# Reading a predicted interface, one edit at a time

The target is an SRPBCC family protein from Miniimonas, and the binder is a 68-residue minibinder.

Target sequence: MTTVRIRLRFPIACPPEVAWRALHSPRVAGSLYAPVVVLTPADPDAALPPAWRPGDSLEVTARILGVVPFGRSVIRVRRAHVTHDGVTHPVFVDAGSPVSGPLALLTSWDHRMWVEPGDSGRAVGGAASTGQAEGAIWNDRLTVGGWAAWLLGPGLWVAWQVRGWRLRRLARTWPDQPDLAAG

Starting binder sequence: QFDYGDYFDPEFYGNYDDDFDADQDDSDPDVIVLDPPEELFSDDADDDEDFATALSKILAAFYEKFLA

Predicted structure:
Amino acid sequence: MTTVRIRLRFPIACPPEVAWRALHSPRVAGSLYAPVVVLTPADPDAALPPAWRPGDSLEVTARILGVVPFGRSVIRVRRAHVTHDGVTHPVFVDAGSPVSGPLALLTSWDHRMWVEPGDSGRAVGGAASTGQAEGAIWNDRLTVGGWAAWLLGPGLWVAWQVRGWRLRRLARTWPDQPDLAAG
Amino acid sequence: QFDYGDYFDPEFYGNYDDDFDADQDDSDPDVIVLDPPEELFSDDADDDEDFATALSKILAAFYEKFLA
């Protein structure tokens, strides 16, 4: 049994509460993958919810560049908590499973994301200003298991670097989007 | 536990939460951990970098990490 973990941790120019809302947005998730991978509900009558809730489950079809079928997966939203430096944060978990295509060779799929206040988290007024104003730290972990994990891991690693790069750039636009703004 | 959970129904989640320690979780010797290229996500990384440059860095790191 092989288990591979791809992990990313980086600052984003987005308040943590806004980033947490963005995490729960299927629209935002789509923007991180498109146009390289396009995810659509497998059932043409199904609709994406306005926000993911733990317990939600949805089968999607993945297409490379929107045209080449790559397989189907079930997204299963769950909740966890992480402790880092004595502080506990809520965690968004996609504990789904690929059901067809190359990724279905994996026996486990666990994708965890959470946000933390930035190192300097902008203090209003007189606090230190050495960090990002209204910033957060994005944490992203994909853990996959099975025989194919060592085979598929390098490709997933590339995909996650691209996703993380896009995410860091898109995050600075999230505070201005009405469905993500705090309050 | 309250701060970021506006989208959650606490009653639905009470029996399904997992807890983990981020540092301990990464210490498992049975897990192969793959980290990003340092220059891509550092605190001072260029946020205006174009995709082609970023992809080149990613592919160079891929070669060094998996093929070299």

Every structure and every binding outcome described here is computed; nothing has been measured in a laboratory.

## The first strand and the loop at position 37

Take the starting binder as the parent sequence and make F20L/E49D/L55M. Which label fits the design: beneficial, detrimental or neutral? Neutral: predicted binding stays about the same, and the parent sequence is kept. Phe20, on the binder's first strand, packs against the target's Ala80, His81, Val82, Val91, Arg112 and Trp114, and its backbone pairs with His81 and Thr83. Leu20 instead touches the target's Arg78 and Val93. On a loop, Glu49 trades a hydrogen bond to Trp165 for a backbone one, as Asp49, to Arg169. Residue 55, on the third helix, is only marginally near Val162 either way. Nearby, the binder's Gln24 gains contacts with Arg5, Arg112 and Thr143, while Asp25 loses its salt bridges to Arg5 and Arg141. These gains and losses may offset each other, but the three edits cannot be separated.

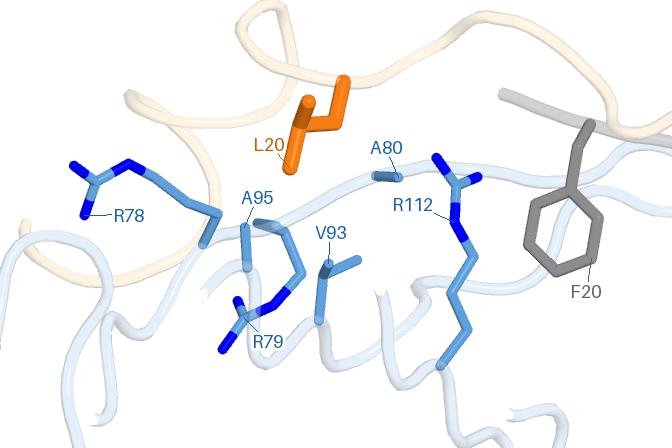
Close-up of F20L, with the old side chain in gray, the new one in orange and target residues including Arg78, Val93 and Arg112 in blue. These views use one predicted model apiece and draw its polar contacts as dashes; only those that persist from model to model count as bonds in the text.

What is the verdict on P37V, made alone in the same parent sequence? Beneficial: binding is predicted to improve, and the design becomes the new parent sequence. Position 37 lies on the loop after the binder's second strand. Both Pro37 and Val37 pack on the target's Trp157 and Gln161, so the nonpolar contact survives. What Val37 adds is a backbone hydrogen bond to Gln161. A likely reason is that proline's ring limits the hydrogen bonding of its own backbone, a limit valine doesn't share. The one loss is at the binder's Tyr4, which no longer packs on the target's Glu17.

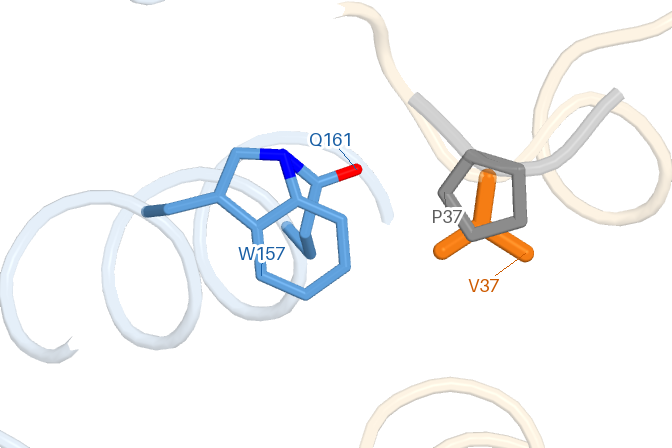
Close-up of P37V beside the target's Trp157 and Gln161.

## The third helix, the second helix and the acidic loop

Now try D30V/I58F. Would a colleague be right to say that this design binds the target more poorly than the parent sequence? Yes, and by a wide margin in the prediction, so the parent sequence stands. Ile58, on the third helix, packs on the target's Val158, Gln161 and Val162. Phe58 reaches Trp165 but gives up Val158. Its neighbors shift too: the binder's Val37 loses its packing on Gln161 and Phe62 loses Trp157, while Pro36 and Ala61 pick up smaller contacts. Phenylalanine's bulkier ring may fit this spot poorly. Residue 30 sits at the fringe of the target's Thr3 before and after, which makes it a less obvious culprit, though the pair was never split.

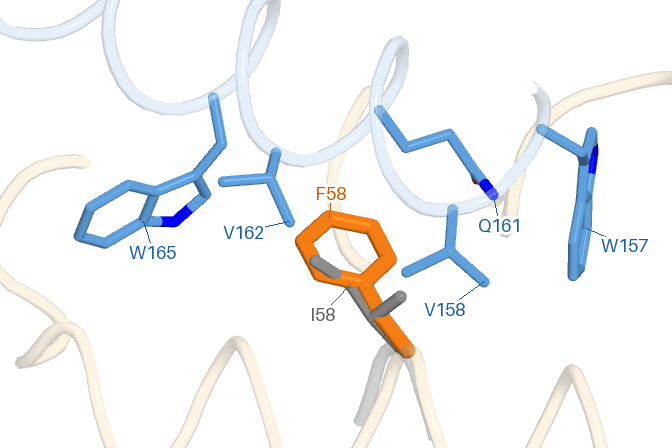
Close-up of I58F near the target's Val158, Gln161, Val162 and Trp165.

Does D25Y/E49D diminish predicted binding to the target? No, it is enhanced, and both edits are carried forward into the parent sequence. Asp25, on the second helix, makes salt bridges to the target's Arg5 and Arg141. Tyr25 gives those up, yet packs on Arg5, Arg112 and Arg141 and hydrogen-bonds to Thr143. The backbone hydrogen bond to Arg5 remains. Aromatic rings often pair well with arginine side chains, which could explain the gain. Residue 49 holds the same backbone hydrogen bond to Arg169 as Glu or Asp, so its share looks small, but it isn't isolated. There is some cost: the binder's Asp26 loses a salt bridge to Arg5.

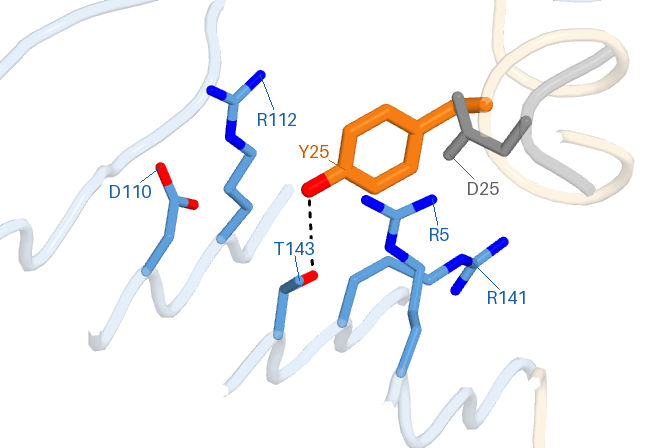
Close-up of D25Y among the target's Arg5, Arg112, Arg141 and Thr143.

Here is a quick one: does F8Y/D28E/D47P make the binder hold the target better? Yes, predicted binding goes up, and all three edits join the parent sequence. Residue 8, on a loop, has no lasting contact with the target as Phe or Tyr. Asp28 is only on the edge of Arg5, whereas Glu28 forms a salt bridge with it, plausibly because glutamate carries the same charge on a longer side chain. Asp47 loses its salt bridges to the target's Arg168 and Arg172 on becoming Pro47, but its backbone still bonds to Arg169. Next door, the binder's Asp48 now forms a salt bridge with Arg172, and Asp49 gains a backbone hydrogen bond to Trp165. The contacts do not show how the improvement divides among the three edits.

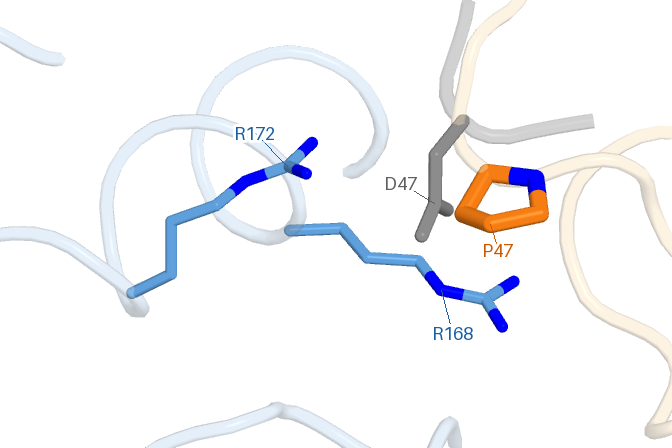
Close-up of D47P near the target's Arg168 and Arg172.

Consider D26P/D49E next. Beneficial, detrimental or neutral? Strongly detrimental, according to the prediction, so neither edit is kept. Asp26, on the second helix, packs on the target's Arg7 and forms salt bridges with Arg7 and Arg141. Pro26 keeps none of that, making only a backbone hydrogen bond to Arg5. The binder's Tyr25 also loses its hydrogen bond to Thr143, and Glu28 its salt bridge to Arg5. Removing a negative charge from among arginines is a probable reason. Residue 49 makes the same backbone hydrogen bonds to Trp165 and Arg169 either way, so it seems the lesser suspect.

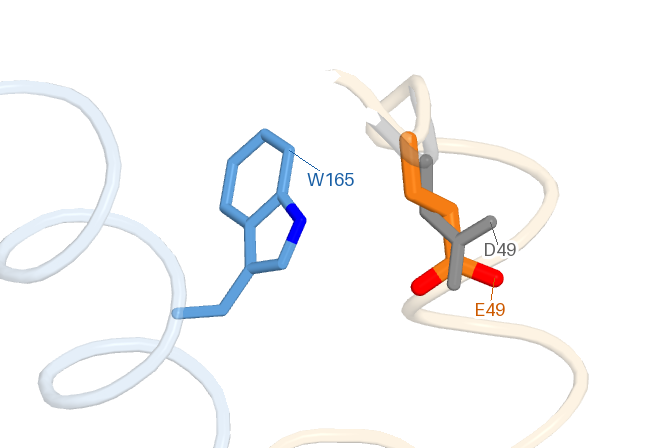
Close-up of D49E beside the target's Trp165.

## The second helix and the loop from 37 to 42

What verdict would you give Y25W/V37I/F41D? Detrimental, with a large predicted loss, and the parent sequence is unchanged. Trp25 still packs on the target's Arg5 and Arg112 but loses Arg141 and the hydrogen bond to Thr143. Ile37 has no lasting contact, where Val37 packed on Trp157 and Gln161 and held a backbone hydrogen bond to Gln161. Phe41, on the same loop, packs on the target's Leu8, Phe10, Gln161, Gly164 and Trp165; Asp41 keeps none of these. A charged side chain is a poor match for so nonpolar a patch, which may account for much of the damage, but three edits changed together.

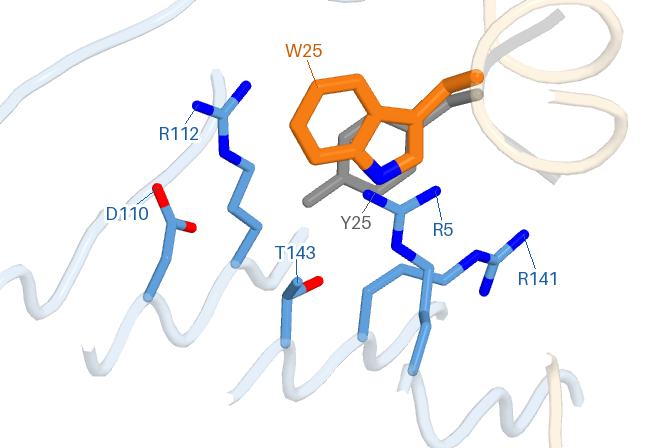
Close-up of Y25W among the target's Arg5, Arg112, Arg141 and Thr143.

Someone suspects that Y16W, a single edit, binds the target more weakly than the parent sequence. Is that so? No, predicted binding is comparable, and the edit is not adopted. Tyr16, on a loop before the first strand, packs on the target's Arg78. Trp16 packs on His81 instead, and the binder's Tyr8 comes into contact with Pro90. One modest aromatic contact replaces another, which fits the flat result.

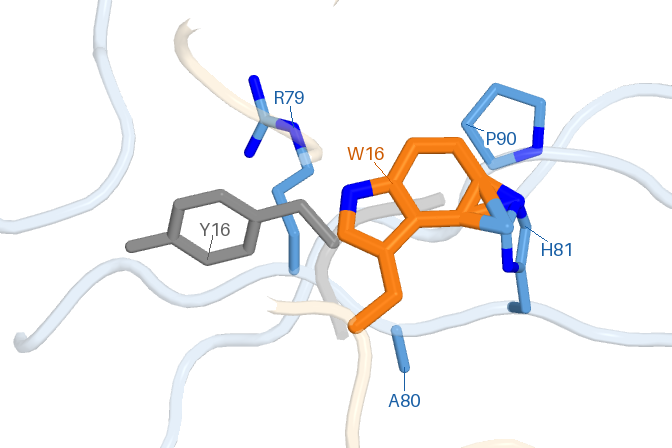
Close-up of Y16W near the target's Arg79, Ala80, His81 and Pro90.

Is binding diminished by F41W/S42T? Yes, heavily, in the model's estimate, and the parent sequence stays. Trp41 packs on the target's Arg9 and Phe10, but it loses Leu8, Gln161, Gly164 and Trp165. The binder's Val37 also loses its packing on Trp157 and its backbone hydrogen bond to Gln161. Tryptophan is aromatic too, so its larger size is the likelier problem. Residue 42 is just within reach of Arg168 as Ser or Thr, and nothing there suggests a large effect.

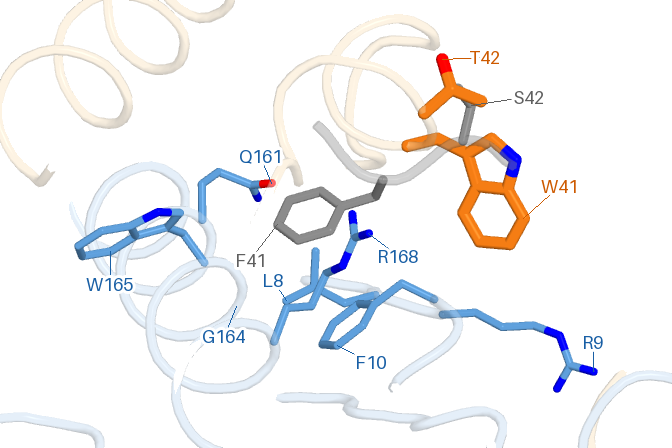
Close-up of F41W and S42T near the target's Leu8, Phe10, Gln161, Trp165 and Arg168.

Quickly, then: does V37K, on its own, improve the binder's grip on the target? No, it is predicted to bind worse, so Val37 remains. Lys37 makes no lasting contact, and the packing on Trp157 and Gln161 disappears along with the backbone hydrogen bond. The binder's Val33 and Pro36 both lose the target's Arg7, and Asp35 loses its backbone hydrogen bond to Trp157. New contacts from Leu34, Phe41 and Ala45 don't make up for this. A long, charged side chain probably suits this largely nonpolar spot less well than valine.

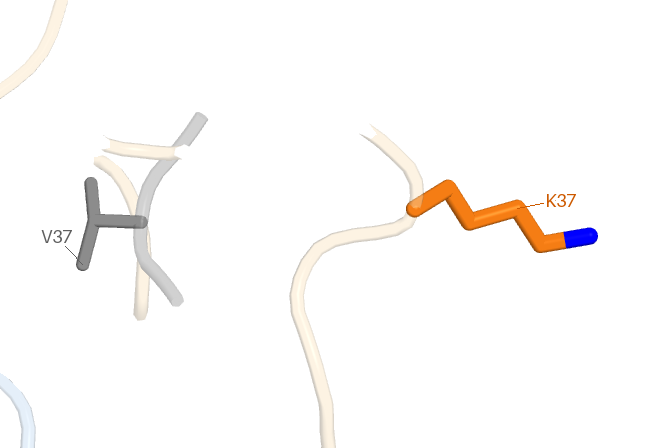
Close-up of V37K, in which no target residue lies close enough to be drawn.

## The third helix and the edges of the interface

How would you label Y25F/D35F/I58L: beneficial, detrimental or neutral? Detrimental, and by a large predicted margin; the parent sequence holds. Phe25 keeps the packing on the target's three arginines and loses only the hydrogen bond to Thr143, as expected without tyrosine's hydroxyl. Asp35, on the loop after the second strand, gives up a salt bridge to Arg7 and a backbone hydrogen bond to Trp157; Phe35 merely packs on Trp157. Leu58 retains Gln161 but not Val158 or Val162. Losses at all three positions are consistent with the drop, and none can be singled out.

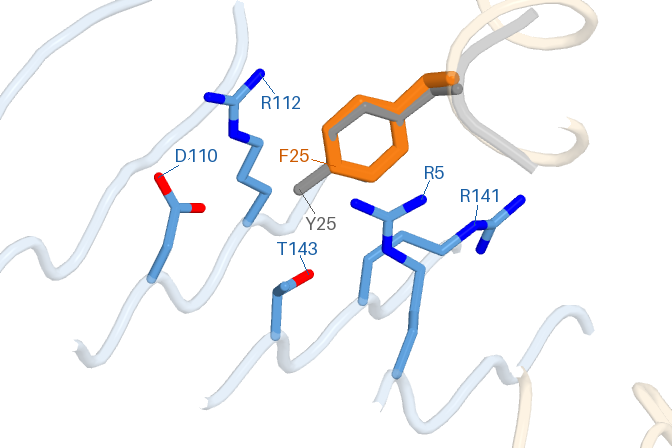
Close-up of Y25F among the target's Arg5, Arg112, Arg141 and Thr143.

And the verdict on I58V/F66Y? Detrimental again, with binding predicted to fall far below the parent sequence, which is retained. Val58 still packs on the target's Val158 and Gln161 but no longer on Val162. Phe66, near the end of the third helix, packs on Pro154 and Trp157, and Tyr66 keeps neither. Tyrosine's added polarity may suit that nonpolar surface less well, though the shorter side chain at 58 could contribute as much.

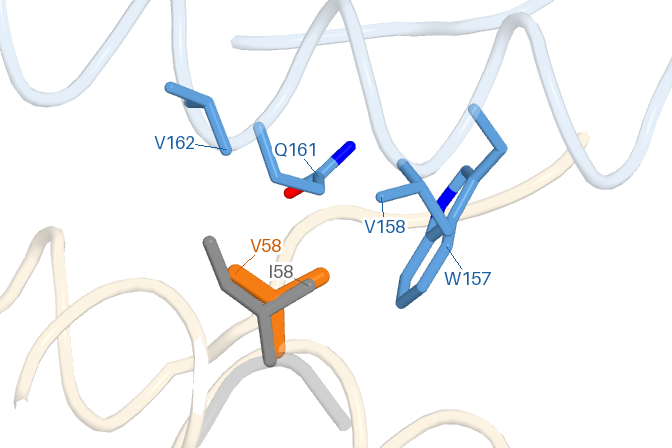
Close-up of I58V near the target's Trp157, Val158, Gln161 and Val162.

Is it fair to claim that D30L/L40W binds the target more poorly than the parent sequence? It is: the predicted loss is large, and neither edit is kept. This looks odd at first, because Leu40 offers only a backbone hydrogen bond to the target's Arg168, while Trp40 packs on Gln161, Gly164, Trp165 and Arg168. But the binder's Val37 loses both its packing and its hydrogen bond to Gln161, and Phe41 loses Leu8. The bulky newcomer may be crowding out better-placed neighbors. Residue 30 again stays at the margin, near Thr3.

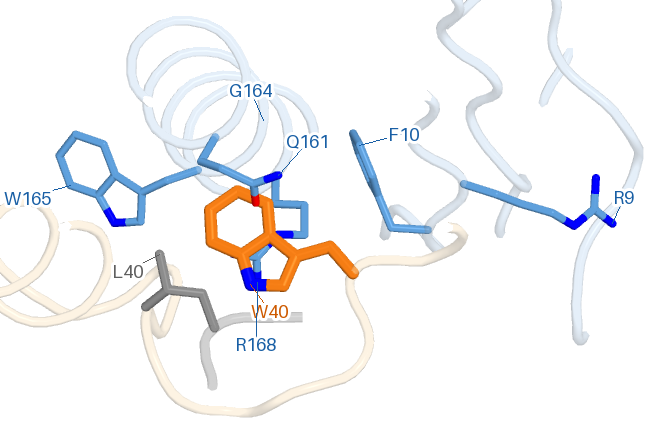
Close-up of L40W near the target's Gln161, Gly164, Trp165 and Arg168.

Does Y16F, made alone, leave the binder with diminished binding? No, it is predicted to be undiminished, about level with the parent sequence, which stays in place. Phe16 grazes the target's Arg78, Arg79 and Ala80, where Tyr16 packs on Arg78. Small changes elsewhere go both ways: the binder's Tyr4 gains a hydrogen bond to His89, and Asp26 loses its packing on Arg7. The hydroxyl at 16 appears to matter little.

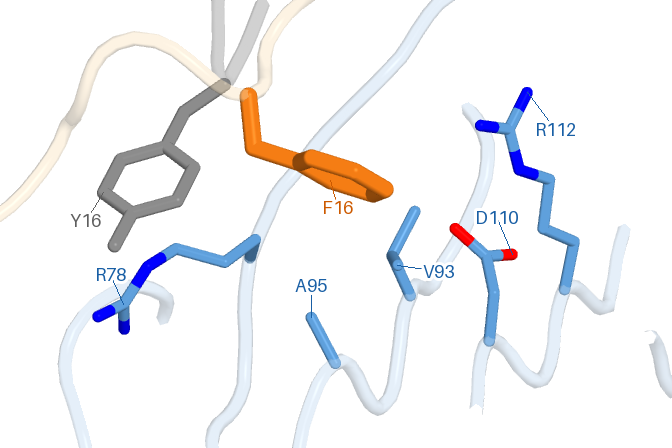
Close-up of Y16F near the target's Arg78, Asp110 and Arg112.

Does V33I/D48T/F62I help the binder hold on? No, predicted binding gets worse, and the parent sequence remains. Ile33, on the second strand, packs on the target's Arg5 as well as Arg7, a small gain. Thr48 loses the salt bridge to Arg172, though its backbone bonds to Arg169. On the third helix, Phe62 packs on Pro154, Trp157 and Val158, while Ile62 keeps only Val158. Lost charge at 48 and lost aromatic surface at 62 are both plausible causes, and the design can't tell them apart.

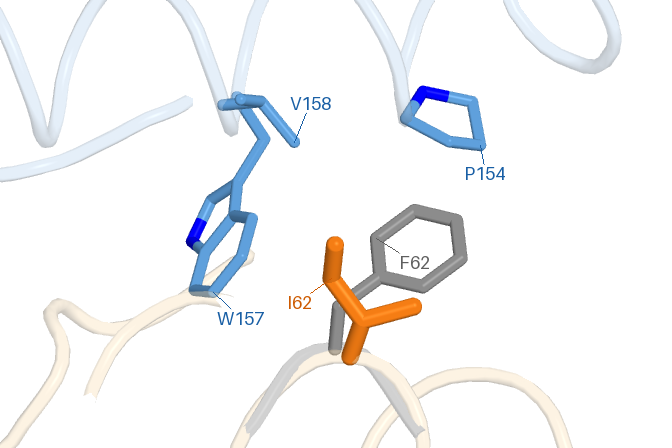
Close-up of F62I near the target's Pro154, Trp157 and Val158.

## The whole interface

The best design overall is the parent sequence reached with F8Y/D28E/D47P. It differs from the starting binder by F8Y, D25Y, D28E, P37V, D47P and E49D, and is predicted to bind far better than that start.

Final binder sequence: QFDYGDYYDPEFYGNYDDDFDADQYDSEPDVIVLDPVEELFSDDADPDDDFATALSKILAAFYEKFLA

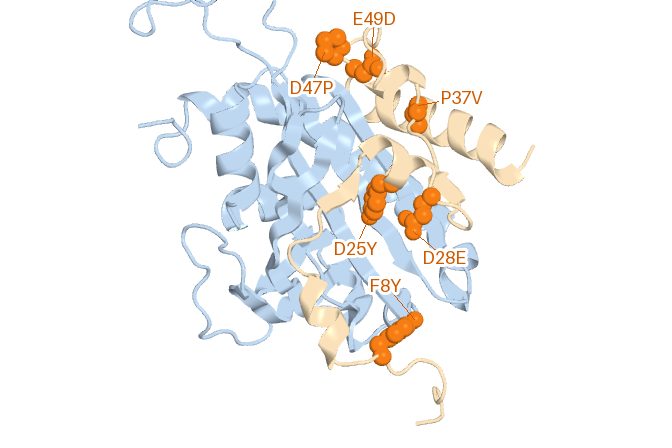
The final complex, with the target in pale blue, the binder in pale orange and the side chains that differ from the start as orange spheres.

## What this target wants from a binder

The predictions favor a binder that meets two kinds of surface. One is rich in arginine: Arg5, Arg7, Arg112 and Arg141, with Arg168, Arg169 and Arg172 farther along. Here they favor acidic side chains at 26, 28, 35 and 48, although every edit at these positions came with others. At 25, tyrosine looks best: it joins aromatic packing to a hydrogen bond with Thr143, and both Trp and Phe appeared in designs that fell far behind.

The other surface is largely nonpolar, built around Leu8, Phe10, Pro154, Trp157, Val158, Val162 and Trp165. It favors Phe at 41, 62 and 66 and Ile at 58, where Phe, Leu and Val all came in losing combinations. Val37 has the clearest support, since P37V and V37K were each tested alone: a compact nonpolar side chain, with a backbone free to hydrogen-bond to Gln161.

Avoid placing charge in the nonpolar patch, and be wary of extra bulk at 40 and 41, where a new contact can cost neighboring ones. Position 16 tolerates Tyr, Trp or Phe about equally, so it offers little to gain from swapping aromatics. At 49, Asp and Glu make much the same backbone contacts in the later designs, and no test separates them.